# Reshaping a Minibinder Surface Against Thioredoxin

The target is bacterial thioredoxin.

Target sequence: MGNENSKTTQLSEANFREEVLQNPMPTLVEIGAEWCGGCEIMAPVLERLAVLFTDRVTFRKLDIDANEALAREYGVSELPFLLLFKNGRLVDHVVGVIPANELENRLKKMLEKPEFG

Starting binder sequence: PNAYEEFDKFSKEEREIIAEIFADMPGEDEFYPDPSLSEEEQKERRAAFMILRAMEKFKKKKKKKKKKKQ

In silico complex, binder last:
Amino acid sequence: MGNENSKTTQLSEANFREEVLQNPMPTLVEIGAEWCGGCEIMAPVLERLAVLFTDRVTFRKLDIDANEALAREYGVSELPFLLLFKNGRLVDHVVGVIPANELENRLKKMLEKPEFG
Amino acid sequence: PNAYEEFDKFSKEEREIIAEIFADMPGEDEFYPDPSLSEEEQKERRAAFMILRAMEKFKKKKKKKKKKKQ
């Protein structure tokens, strides 16, 4: 069985609503590009955290060059740009490169916060 | 030199190794914020600092492998 975090990482304007906004699973979306050095630096960080948070957080990628309007909607200022969603609502974001332990702590905090509802 | 410009000078294989080194690094307290800079400028400096440190660690690993050639 392939890694679902790896297999379904290609978000687009066409599937963003279904994959992220309508997804009850907490989701991290990386907005990035192939030319992005910071994205290359973050790749092992995200891969390791995807393993650590298996079945707790869904990891997805959005290519800014193919999805400029969607990236603009979220105010992307530099790459990588990380969006953290819980129950389809944006609850945190990270601009740029971040240490693995600090991103891990943000994910843990997202999982601990009750969503009233 | 800009940290990302220096990173781009490495080969793809080397960049992958540097990224793995970065992923192993804890967030380090030895970064010293400059209170005269904005919050965003300080964050950019911190990111650049850590990337530079990962590249230095890679260069040290490369030198250790070459110390035996003499």

Nothing here is measured in a laboratory: the structures are computed, and each effect is judged by how a structure prediction model rates the interface.

## Trial 1: Phe22Tyr + Lys43Ile + Lys62Arg

The first reference is the starting binder. With these three replacements together, predicted binding is essentially unchanged, so the reference stays as it is.

Phe22, in the binder's helix 2, lies against the target's Ile41, Val45, Val97, Ile98 and Pro99. Tyr22 keeps the first three contacts, and its side chain hydrogen-bonds to the backbone of Ile98. In helix 3, Lys43 only grazes the target's Val95, whereas Ile43 rests on Ile98. Residue 62 has no steady contact in either form. Nearby, the binder's Ala47 gains contact with Val97 and Pro99, and Arg46 with Pro99, while Tyr4 loses Gly37 and the backbone of Gly27 loses its hydrogen bond to Asn101. A flat result can hide effects that cancel, and this trial cannot separate them.

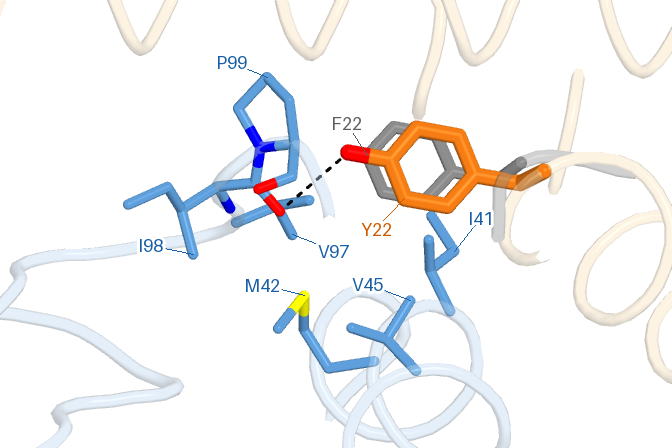
Close-up of Phe22Tyr, with the old side chain in gray, the new one in orange and the target's residues, including Ile41, Val45, Ile98 and Pro99, in blue. Dashes in these pictures mark polar contacts in a single prediction; the text follows the consensus of the predictions, so the two can differ.

## Trial 2: Ala19Trp + Gly27Met + Ala47Tyr

This trio is predicted to be severely damaging, and the starting binder remains the reference.

In the reference, Ala19 of helix 2 sits against the target's Ile41 and Pro44, the backbone of Gly27 in the following loop hydrogen-bonds to Asn101, and Ala47 of helix 3 lightly touches Val97. For the variant, the model finds no placement it trusts, so no new contacts can be read. All three replacements put a much larger side chain where a small one was, and crowding is a plausible cause. Which of them does the harm remains open.

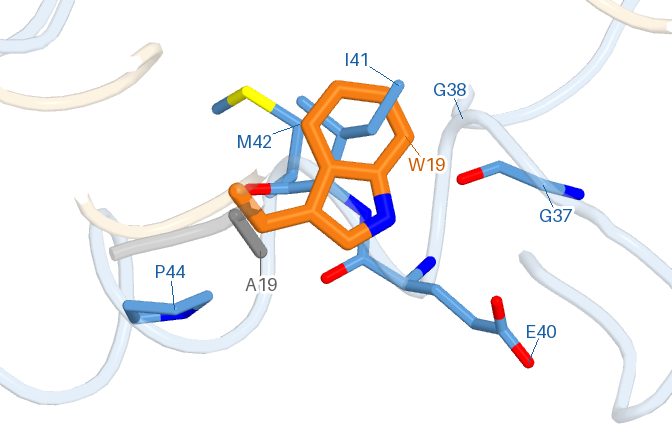
Close-up of Ala19Trp, with the variant laid onto the earlier design's pose, near the target's Glu40, Ile41 and Pro44.

## Trial 3: Phe22Tyr + Ala23Leu + Gly27Ser

Predicted binding falls sharply with this combination, and the reference does not change.

Phe22 has the broad nonpolar contacts described in trial 1. Its neighbor Ala23 fits against the target's Pro44, Val45 and Arg48, and Gly27 again offers its backbone to Asn101. The variant has no reliable modelled pose. Phe22Tyr also appears in trial 1, where the combined result is flat, so suspicion shifts toward Ala23Leu and Gly27Ser. Leucine is bulkier than alanine and may not fit beside Pro44 and Val45, but neither replacement is tested alone here.

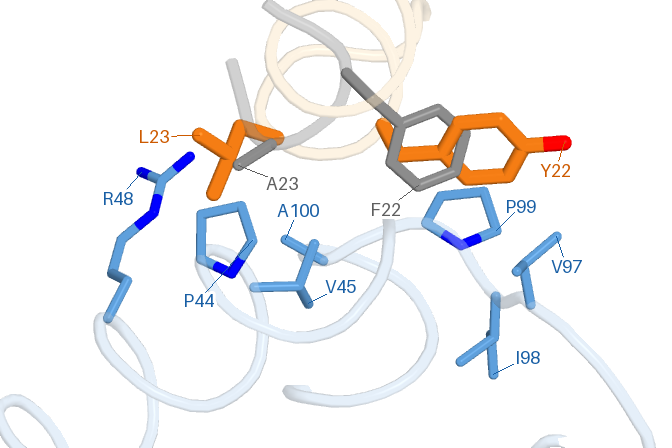
Close-up of Phe22Tyr and Ala23Leu near the target's Pro44, Val45, Arg48 and Ile98.

## Trial 4: Phe7Tyr + Arg15His + Phe22Tyr

A large predicted loss follows from these three replacements. The starting binder is still the reference.

Phe7, in helix 1, lies on the target's Gly37, Glu40 and Ile41. Arg15, in helix 2, both rests on the target's Glu40 and forms a salt bridge with it. Phe22 covers its usual nonpolar patch. No dependable pose is predicted for the variant, so the fate of these contacts is unknown. Histidine usually carries less positive charge than arginine, which may weaken the pairing with Glu40. The tyrosine at position 7 could matter too, and the trial does not divide the blame.

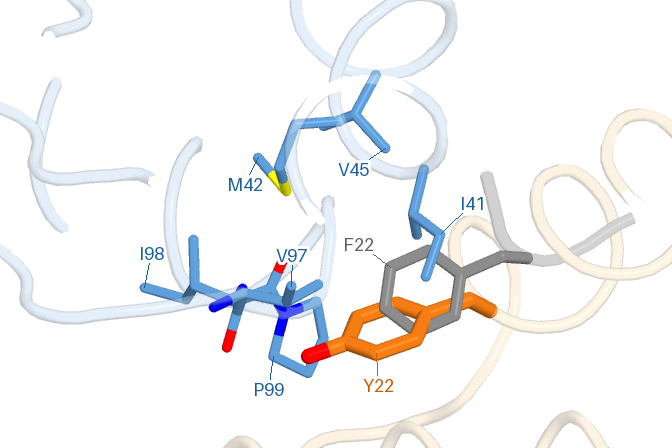
Close-up of Phe22Tyr near the target's Ile41, Val45, Val97, Ile98 and Pro99.

## Trial 5: Lys43Ile

Made alone, this replacement is predicted to be advantageous. The binder carrying Ile43 becomes the new reference.

Lys43 of helix 3 scarcely reaches the target's Val95, while Ile43 settles against Ile98. The likely reason is polarity: a nonpolar side chain suits a nonpolar neighbor better than a charged one does. Other contacts shift as well. The binder's Glu39 gains a salt bridge with the target's Arg106, the binder's Glu40 now touches Val95, and Ala47 touches Val97. In exchange, Tyr4 loses Gly37 and Gly27 loses its backbone hydrogen bond to Asn101, so that hydrogen bond is evidently not essential to the prediction.

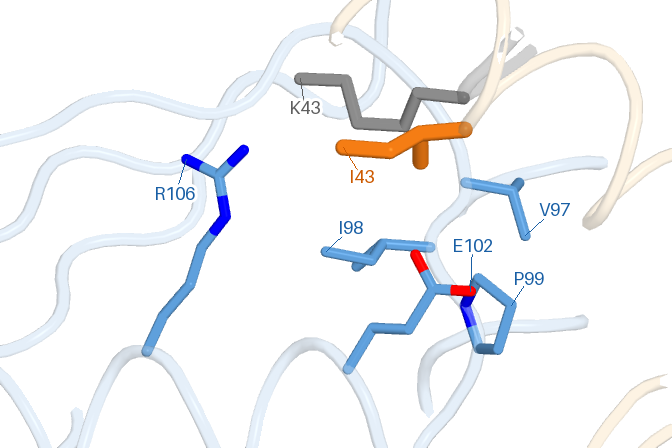
Close-up of Lys43Ile, with the old binder laid onto the new pose, near the target's Val97, Ile98, Pro99 and Arg106.

## Trial 6: Phe22Tyr

On the Ile43 reference, this single replacement is predicted to bind more weakly. Phe22 is retained.

Phe22 now touches the target's Ile41, Val45, Val97 and Pro99. Tyr22 keeps the first three, loses Pro99, and gains a side-chain hydrogen bond to the backbone of Ile98. Elsewhere, the binder's Glu40 loses its contact with Val95. The new hydrogen bond apparently does not repay the cost of placing a polar hydroxyl in a largely nonpolar setting. With trial 5, this suggests that the flat result of trial 1 combines a gain at position 43 with a loss at position 22.

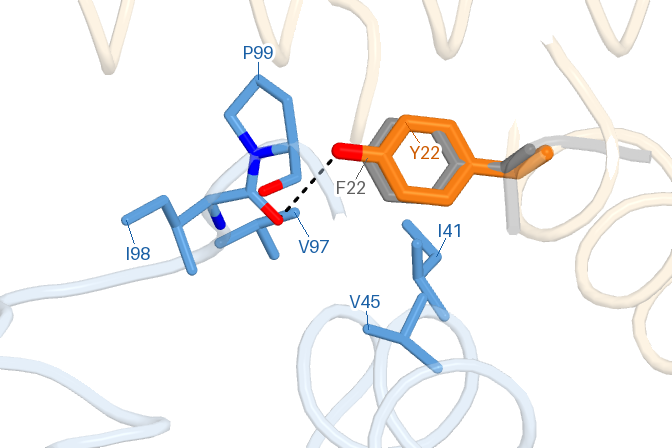
Close-up of Phe22Tyr near the target's Ile41, Val45, Val97, Ile98 and Pro99.

## Trial 7: Asp24Pro

This change is predicted to be highly damaging, and the Ile43 binder stays the reference.

Asp24 lies in helix 2, where its negative charge forms a salt bridge with the target's Arg48. Proline cannot make that bridge, and it also tends to disrupt a helix. Either effect could account for the loss, and one replacement cannot tell them apart. The variant has no trustworthy modelled pose.

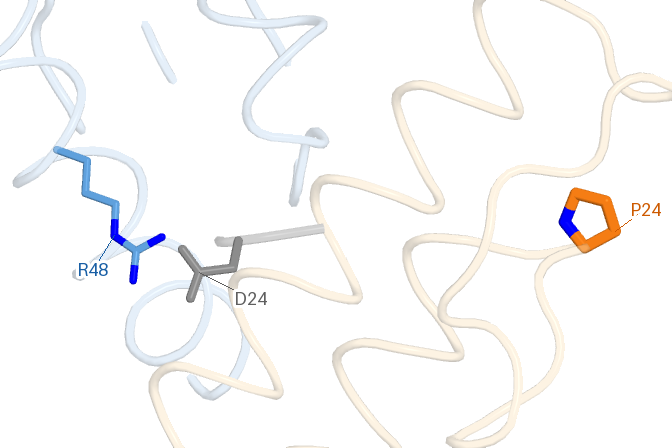
Close-up of Asp24Pro, with the variant laid onto the earlier design's pose, near the target's Arg48.

## Trial 8: Met50Glu

Predicted binding is reduced, so Met50 stays in the reference.

Met50, in helix 3, rests on the target's Pro99. Glu50 makes only slight contact there, and the binder's Glu40 also loses Val95. The probable reason is that a charged side chain is a poor partner for nonpolar proline. The result mirrors trial 5, in which a charged residue in the same helix gives way to a nonpolar one and the prediction improves.

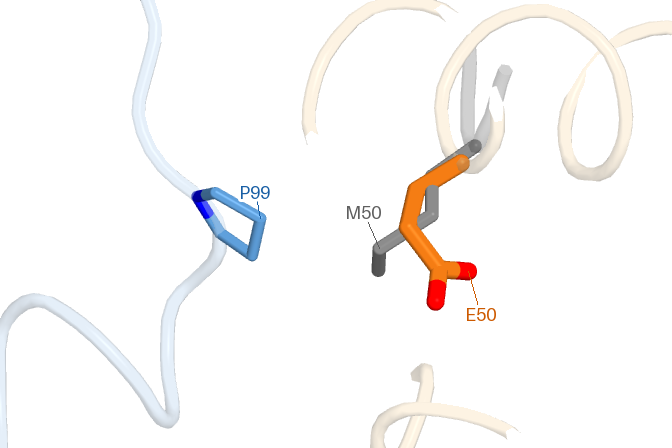
Close-up of Met50Glu near the target's Pro99.

## Trial 9: Ala23Pro

The predicted loss is large, and the reference keeps Ala23.

Ala23 sits in helix 2 against the target's Pro44, Val45 and Arg48, and in this reference its backbone also hydrogen-bonds to Arg48. The model settles on no reliable pose for the proline variant. Proline tends to break helices, which may upset this stretch of helix 2, as it may at the neighboring position in trial 7.

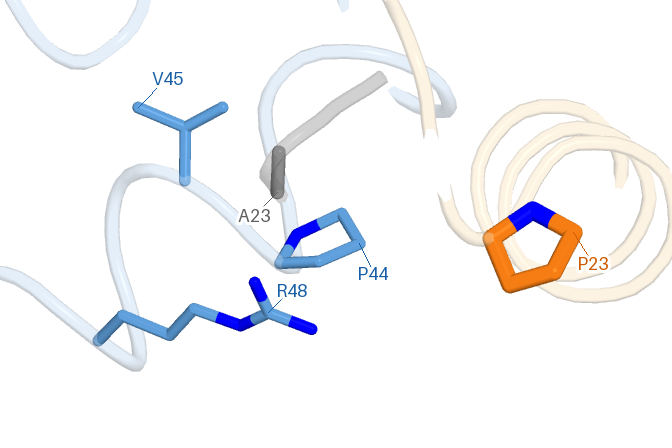
Close-up of Ala23Pro, with the variant laid onto the earlier design's pose, near the target's Pro44, Val45 and Arg48.

## Trial 10: Glu40Pro

Here proline is predicted to be tolerated: binding is about the same, and the reference is kept.

The binder's Glu40, in helix 3, touches the target's Val95. Pro40 makes no steady contact with the target. The Val95 contact therefore seems to contribute little to the prediction. The contacts do not show why this helix accepts a proline when helix 2 does not at positions 23 and 24.

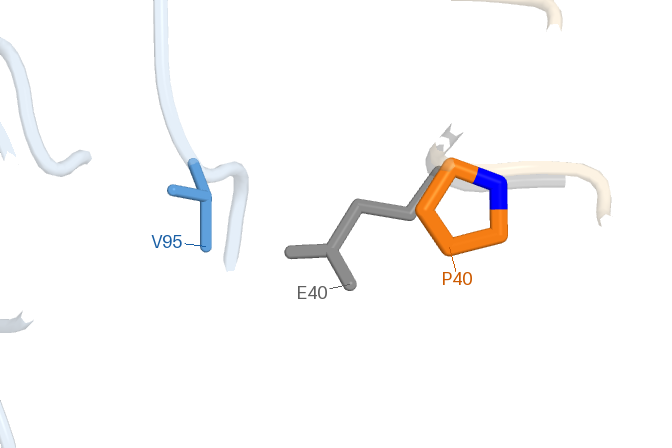
Close-up of the binder's Glu40Pro near the target's Val95.

## Trial 11: Ala19Val

Though modest in size, this replacement is predicted to weaken binding greatly. Ala19 remains in the reference.

Ala19 of helix 2 touches the target's Ile41 and Pro44. Val19 keeps both and adds the target's Glu40, yet Phe22 loses its contact with Pro99. More contact at one position is thus no guarantee of a better interface. Valine's extra bulk may be more than this closely packed spot can take, a reading that also fits the tryptophan combination in trial 2.

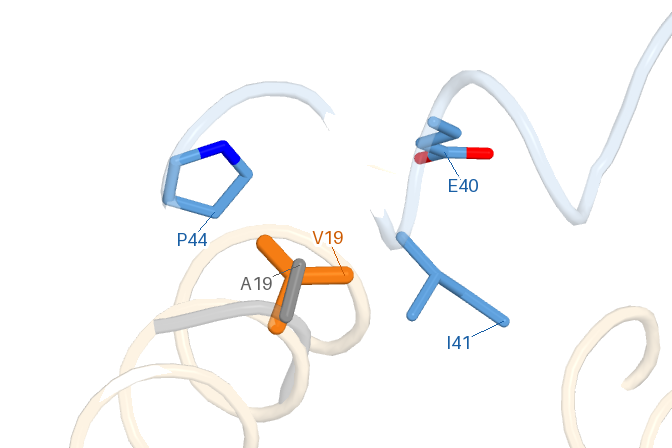
Close-up of Ala19Val near the target's Glu40, Ile41 and Pro44.

## Trial 12: Pro26Gly + Glu44Lys + Arg46Met

Together these replacements are predicted to be severely damaging, and none is carried forward.

Pro26, in the loop after helix 2, lightly touches the target's Asn101. Glu44, in helix 3, has no steady partner. Arg46, also in helix 3, lies against the target's Glu102 and forms a salt bridge with it. The variant's pose is not predicted with confidence. Uncharged methionine cannot replace that salt bridge, which makes Arg46Met a reasonable suspect, though the trial does not isolate it.

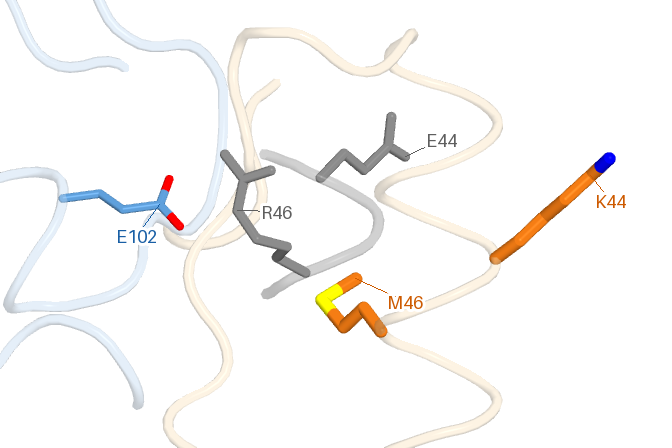
Close-up of Arg46Met and Glu44Lys, with the variant laid onto the earlier design's pose, near the target's Glu102.

## Trial 13: Asp8Glu + Arg15Thr + Glu40Phe

This combination brings another large predicted loss. The Ile43 binder continues as the reference.

Asp8, in helix 1, just grazes the target's Gly37. Arg15 forms its salt bridge with the target's Glu40, while the binder's own Glu40 touches Val95. No firm pose emerges for the variant. Threonine has no charge to offer the target's Glu40, so losing that pairing may contribute, as may the weaker charge of histidine in trial 4. Position 15 is never changed alone, however, and the bulky Phe40 is also untested by itself.

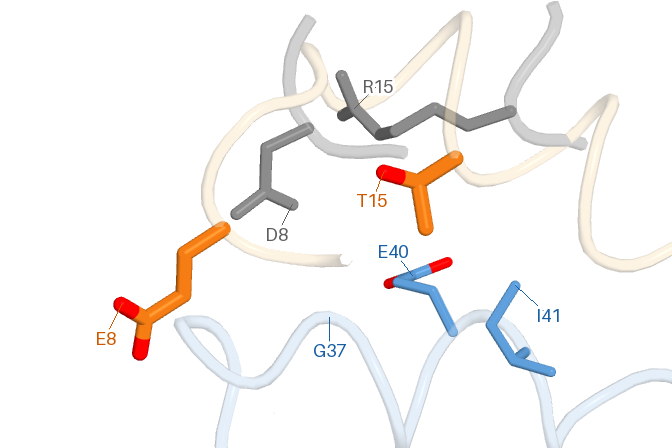
Close-up of Arg15Thr and Asp8Glu near the target's Gly37, Glu40 and Ile41.

## Trial 14: Glu28Asp + Glu44Lys + Phe49Ala

Predicted binding is improved. All three replacements join Ile43 in the new reference.

Glu28, in the loop, and Phe49, in helix 3, have no steady contact with the target before or after replacement. The visible change is at position 44: Glu44 lacks a steady partner, and Lys44 forms a salt bridge with the target's Glu78. Opposite charges offer a plausible reason for the gain, but the three replacements arrive together and their shares are unknown. Glu44Lys also belongs to the damaging set in trial 12, so the harm there more likely comes from its companions.

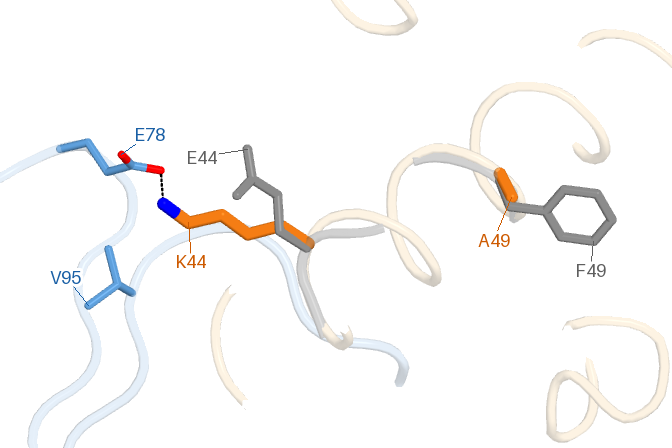
Close-up of Glu44Lys and Phe49Ala near the target's Glu78 and Val95.

## Trial 15: Ile51Trp

Against the new reference, this replacement is predicted to be strongly damaging, and Ile51 is kept.

Ile51, in helix 3, rests on the target's Ile41. Trp51 finds no steady contact with the target. In helix 2, Glu20 loses its salt bridge with Arg48 and moves away from the like-charged Glu47, while the backbone of Ala23 gains a hydrogen bond to Arg48. Tryptophan is probably too large for the space isoleucine fills.

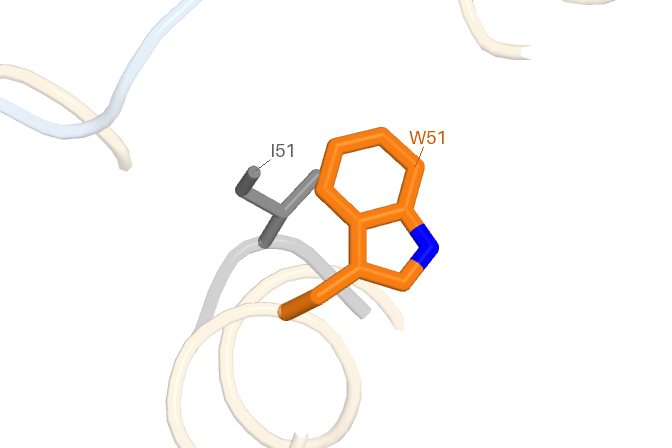
Close-up of Ile51Trp, with the old binder laid onto the new pose and no target residue close enough to be drawn.

## Trial 16: Phe22Ile

Isoleucine at this position is predicted to bind more weakly, so the reference again keeps Phe22.

Phe22 spans the target's Ile41, Val45, Val97 and Pro99, whereas Ile22 holds on to Ile41 alone. Ala23 gains a backbone hydrogen bond to Arg48, and Glu20 is no longer close to Glu47, but neither shift rescues the prediction. Isoleucine is nonpolar too, so its smaller reach is the likely shortcoming.

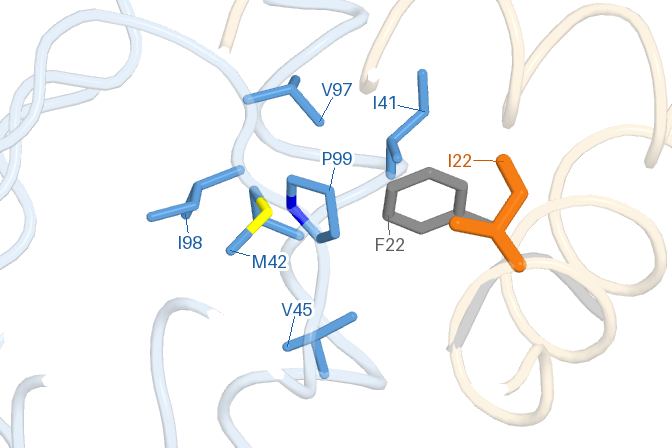
Close-up of Phe22Ile near the target's Ile41, Val45, Val97, Ile98 and Pro99.

## Trial 17: Phe22Tyr + Pro26Gly + Lys69Asn

The predicted effect of this set is neutral, and the reference stands.

Tyr22 again exchanges Pro99 for a side-chain hydrogen bond to the backbone of Ile98. Gly26, in the loop, gains backbone-to-backbone hydrogen bonding with the target's Ala100 and Asn101, where Pro26 has no steady contact. Residue 69 touches nothing steadily in either form, and Arg46 gains Pro99. The new loop contact may offset the cost of Tyr22 seen in trial 6, but Pro26Gly is not tested alone.

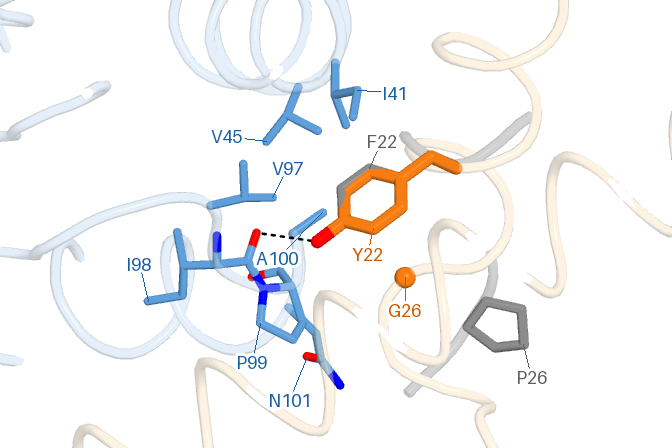
Close-up of Phe22Tyr and Pro26Gly near the target's Ile41, Ile98, Pro99, Ala100 and Asn101.

## The Final Design

The best design overall is the reference set in trial 14, which carries Glu28Asp, Lys43Ile, Glu44Lys and Phe49Ala. Its predicted improvement over the starting binder is large.

Final binder sequence: PNAYEEFDKFSKEEREIIAEIFADMPGDDEFYPDPSLSEEEQIKRRAAAMILRAMEKFKKKKKKKKKKKQ

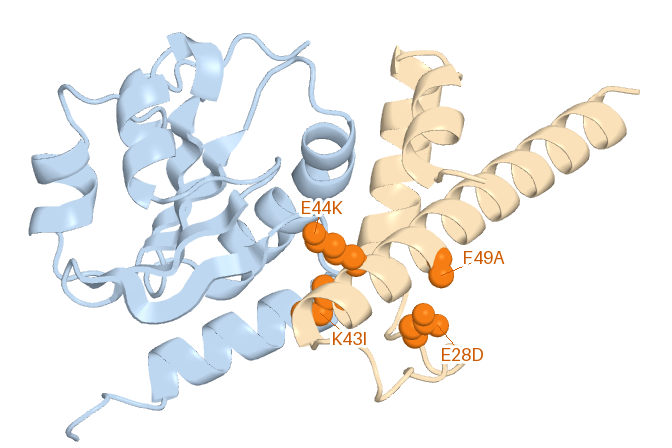
The whole final complex, with the target in pale blue, the binder in pale orange and the side chains that differ from the start as orange spheres.

## What This Target Wants from a Binder

The predictions favor a nonpolar core edged with matched charges. At the center, position 22 favors phenylalanine, large and nonpolar, against Ile41, Val45, Val97 and Pro99. Tyrosine and isoleucine each weaken the prediction when tested alone, although tyrosine goes unpunished in two mixed sets. Around it, positions 43 and 50 favor nonpolar side chains facing Ile98 and Pro99, and position 51 favors isoleucine over tryptophan.

Helix 2 must also lie close to the target. Position 19 favors alanine, since even valine is costly. Position 23 favors alanine over proline, and leucine there is suspect only as part of a set.

Around this core, the target's charges invite opposite ones: Arg15 for Glu40, Asp24 for Arg48, Arg46 for Glu102 and Lys44 for Glu78. The support is suggestive rather than firm, because positions 15, 46 and 44 change only in combinations, and Asp24Pro alters the helix as well as the charge.

The predictions therefore advise against added bulk at positions 19 and 51, charge at position 50, and proline at positions 23 and 24. Proline at position 40 is tolerated, so its effect depends on where it falls.